Reading the interface between a minibinder and TsaE

The binder covered a patch of TsaE where strands, loops and helices bring together hydrophobic side chains, several acidic ones and an arginine. TsaE is a bacterial protein involved in making the tRNA modification threonylcarbamoyladenosine. All structures and binding effects described here were computed, and would need experiments to confirm them.

Target sequence: MIKIYLENEEQTRDIGFKLGKLLTPRSVVCLIGDLGAGKTTMTQSLAQSLEVDDYITSPTFTIVNEYEGKMPLYHFDVYRIGSSDEMYDIGFDEYINGDGVCIIEWANLIEDILPDEYLYIEMNYKENGREMILTPKGEKYEEIVKELTK

Starting minibinder, 93 residues: SAPERAPPGLTREEQLASLEAEYPQTKAQRRRTLRSLAEHRRLARYLEGQGAGDDDPELQATRRRAGAFKRKAVVLRYLIRRYAETIAFLRAQ

In the starting model, the binder's second helix laid V74, V75, Y78 and L79 against a surface that included target I63, V64, I81 and I90. Around them, binder R71 formed salt bridges with target E66 and E94, R81 with target D89, and R82 with target E86. In the binder's N-terminal loop, R5 rested on target Y79. Each variant was built from and compared with the reference, meaning the best design so far, initially this one.

The mutation E4→L, in the binder's N-terminal loop, made predicted binding much stronger. The glutamate had rested against target L35, whereas the leucine only grazed target R80. Other residues changed their contacts with that arginine: binder R5 gained packing and a backbone-to-backbone hydrogen bond, binder E22 gained a salt bridge, and binder R82 lost its hydrogen bond to the R80 backbone. The benefit may therefore have come from how the loop settled more than from the leucine's own contact. This variant became the reference.

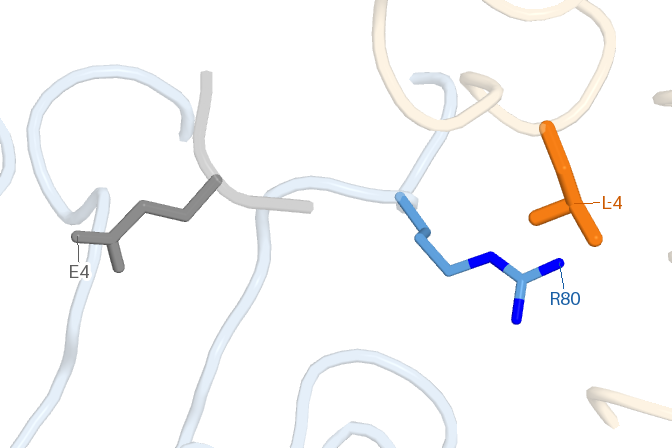
Binder E4→L near target R80, with the old binder laid onto the new pose, the old side chain in gray, the new one in orange and the target residue in blue. Dashes in these pictures mark polar contacts in a single prediction; a bond that most other predictions lack is treated as absent in the text.

Combining A2→L in the loop with E22→I in the first helix weakened predicted binding. Binder position 2 exchanged a faint contact with target E86 for one with target G82. The isoleucine still lay against target F61, as E22 had, but could not form the salt bridge to target R80. New contacts from binder R5, P7 and Y83 did not make up the difference. Neither mutation could be blamed alone, and both were dropped.

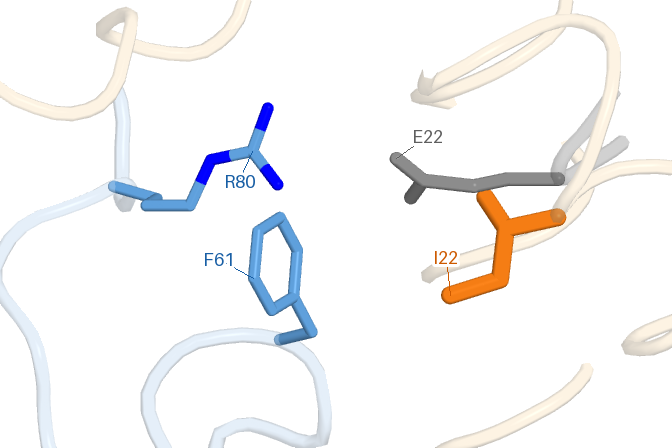
Binder E22→I with target F61 and R80.

With R5→F in the loop and R82→E in the second helix, the modelled interface deteriorated sharply, and the binder could no longer be placed reliably. Binder R5 had packed against target Y79 and R80 and hydrogen-bonded to their backbones, while binder R82 had paired with target E86. Phenylalanine has no side-chain hydrogen-bond donor, and glutamate would bring a negative charge toward another. Either could have contributed, and the reference was retained.

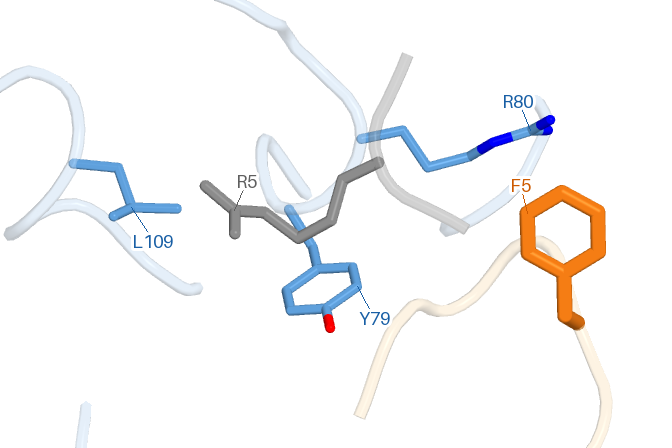
Binder R5→F, laid onto the earlier design's pose, with target Y79, R80 and L109.

The modelled interface improved when K70→R and R82→K were made together in the second helix. Both conserved a positive charge and its salt bridge, from binder position 70 to target E94 and from binder position 82 to target E86. Binder L4 also settled more fully against target R80. Arginine and lysine differ in reach and hydrogen-bonding geometry, but such similar contacts did not reveal which exchange helped. Both were carried forward in the new reference.

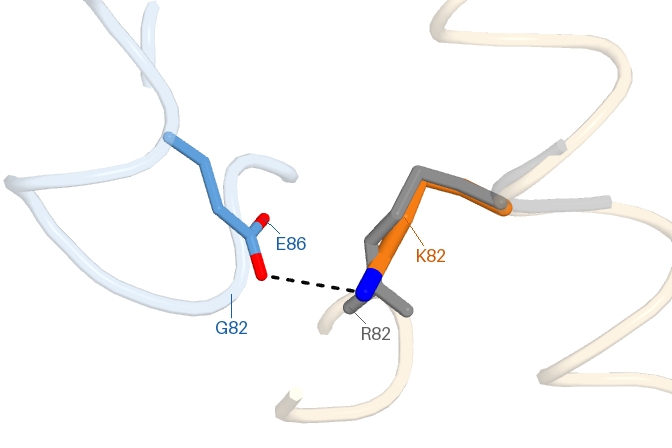
Binder R82→K with target G82 and E86.

Predicted binding was far weaker after K82→D, and the mutation was rejected. The lysine had formed a salt bridge with target E86, while the aspartate variant had no dependable binding pose. A short, negative side chain would lose that attraction and probably be repelled by the glutamate. This single mutation supported a need for positive charge here, in keeping with the earlier variant that contained R82→E.

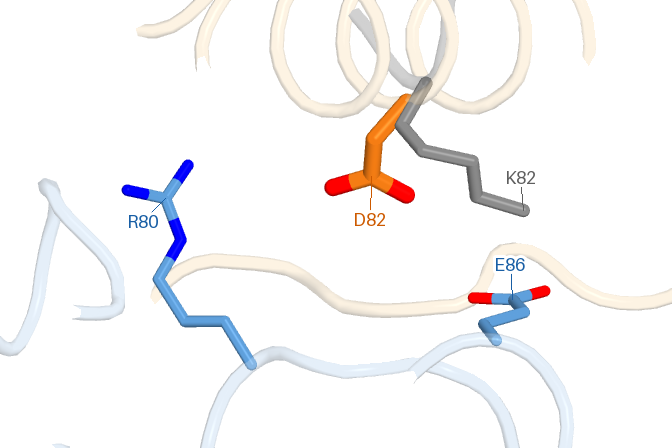
Binder K82→D, laid onto the earlier design's pose, with target R80 and E86.

In the same helix, R71→H caused the modelled interface to deteriorate. Arginine had bridged both target E66 and E94 while lying against target Y95. Histidine kept contact with Y95 and hydrogen-bonded to E66, but made neither salt bridge. Being shorter and mostly uncharged, it was probably unable to serve two carboxylates at once, so R71 stayed.

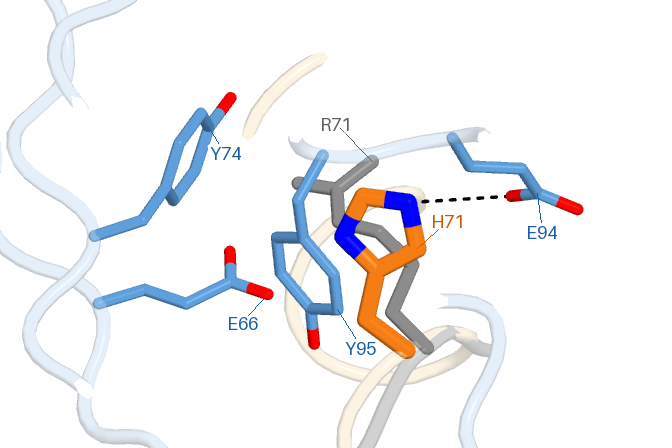
Binder R71→H among target E66, Y74, E94 and Y95.

Back in the loop, L4→N gave much weaker predicted binding. Asparagine still packed against target R80 and even added a hydrogen bond to its backbone. However, the neighbouring binder R5 lost its own packing and backbone hydrogen bond with R80, while picking up contact with target L109. Leucine had now outperformed both a charged and a neutral polar residue, suggesting that a nonpolar side chain helped position the loop. The reference kept L4.

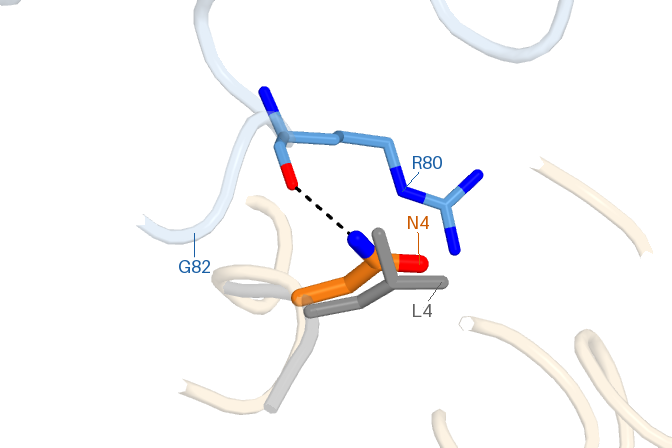
Binder L4→N with target R80 and G82.

The second-helix mutation R64→V left predicted binding about the same. Arginine had only brushed target E68, and valine made no consistent contact with the target. There was apparently little to lose at this peripheral position, and the reference stood.

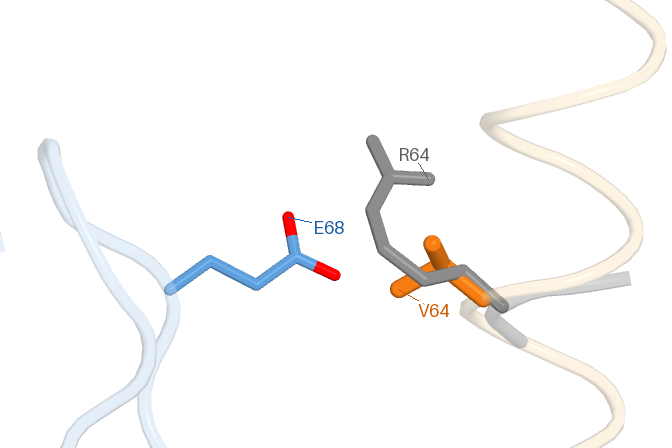
Binder R64→V near target E68.

A2→K made no appreciable difference to the modelled interface. Lysine rested on target G82 just as alanine had, and its charge found no salt-bridge partner. Binder Y83 gained a hydrogen bond to target R80 without evident benefit, and the mutation was not kept.

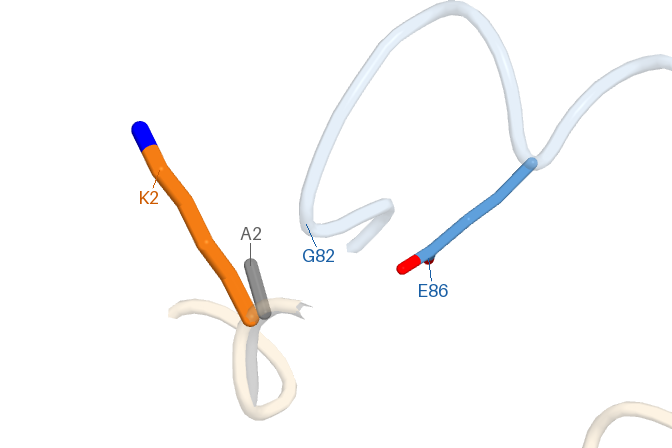
Binder A2→K with target G82 and E86.

When R71→Y was paired with Y78→H in the second helix, the modelled interface deteriorated severely. No trustworthy pose remained, so only the old contacts could be interpreted. Tyrosine could not replace the charge that binder R71 offered to target E66 and E94. Binder Y78 had fitted against target I81, E86, D89 and I90 and hydrogen-bonded to E86, a role the smaller histidine might fill poorly. The two effects were not separated, and both mutations were discarded.

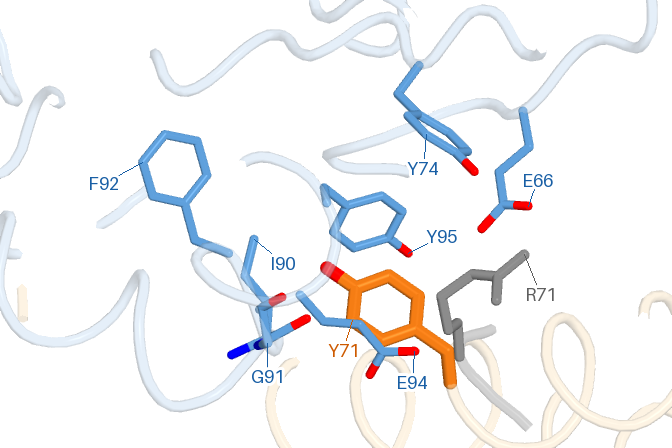
Binder R71→Y, laid onto the earlier design's pose, with target residues including E66, I90, E94 and Y95.

Predicted binding held steady with A68→R in the second helix. The longer side chain turned a glancing contact with target E66 into packing, but formed no salt bridge. That glutamate was already paired with binder R71, which may explain why another positive charge added little. The reference kept its alanine.

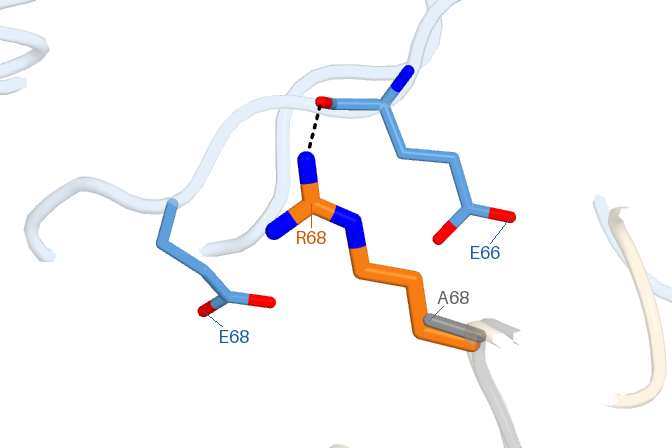
Binder A68→R with target E66 and E68.

The loop mutation L10→M left the modelled interface essentially unchanged. Neither residue maintained contact with the target, so this exchange of similar hydrophobic side chains had little to act on. The hydrogen bond from binder Y83 to target R80 appeared again, and the variant was set aside.

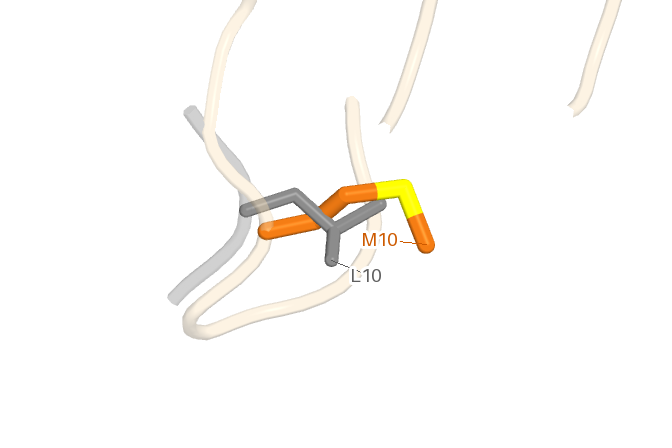
Binder L10→M, with no target residue close enough to be drawn.

In the first helix, E22→Q produced about the same predicted binding and was not adopted. Glutamine gave up the salt bridge with target R80 and leaned on target F61 instead. The bridge thus seemed dispensable, a reason not to attribute the earlier result of A2→L with E22→I to its loss alone.

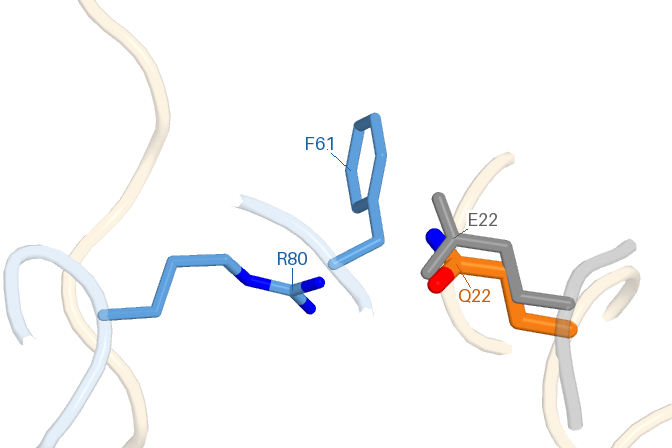
Binder E22→Q with target F61 and R80.

L79→F, in the second helix, made predicted binding weaker. Leucine had contacted target I63, and the ring spread across target F61, T62 and I63. Other contacts shifted too: binder V75 lost target I63, binder Y78 traded target D89 for I63, and binder P7 reached target F61. The bulkier residue may have disturbed its neighbours' fit despite touching more of the target itself. Leucine was retained.

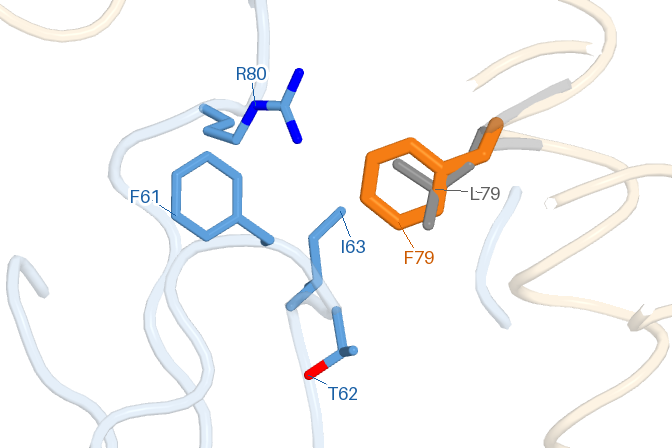
Binder L79→F with target F61, T62, I63 and R80.

With R64→K, the modelled interface was on a par with the reference. Lysine formed a salt bridge with target E68, which arginine had scarcely reached, and binder Y83 again hydrogen-bonded to target R80. Charge pairs at the edge of an interface often contribute little because water competes for them, which would fit the indifference of this position to both valine and lysine. The mutation was not carried forward.

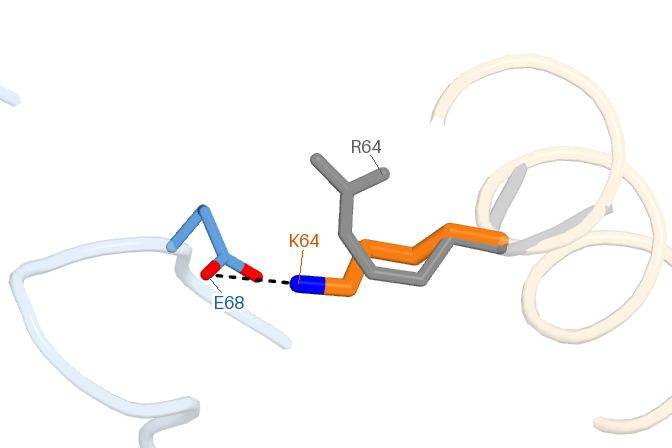
Binder R64→K near target E68.

The best design overall carried E4→L, K70→R and R82→K. Its interface was modelled with confidence, and its predicted binding was much stronger than that of the start.

Final sequence: SAPLRAPPGLTREEQLASLEAEYPQTKAQRRRTLRSLAEHRRLARYLEGQGAGDDDPELQATRRRAGAFRRKAVVLRYLIRKYAETIAFLRAQ

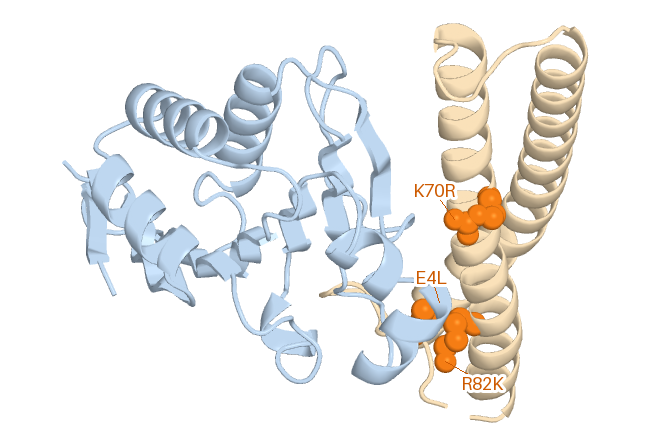
The whole final complex, with the target in pale blue, the binder in pale orange and the side chains that differ from the start as orange spheres.

Against this face of TsaE, the predictions favored a helix with a hydrophobic centre and positively charged flanks. Binder V74, V75, Y78 and L79 covered target I63, V64, I81 and I90, with leucine preferred to phenylalanine at position 79. Around that centre, binder R70 and R71 met target E94, R71 also met target E66, R81 met target D89, and K82 met target E86. Single mutations most clearly supported a long, positive side chain at binder position 71 and a positive one at 82, while the roles of V74, V75 and R81 rested on modelled contacts alone.

In the loop, the predictions favored leucine at binder position 4, with R5 lying along target Y79 and R80. They disfavored polar or acidic residues at binder position 4, an acid at 82, histidine at 71 and added bulk at 79. Single mutations at binder positions 2, 10, 22, 64 and 68 changed little, even when they added a contact.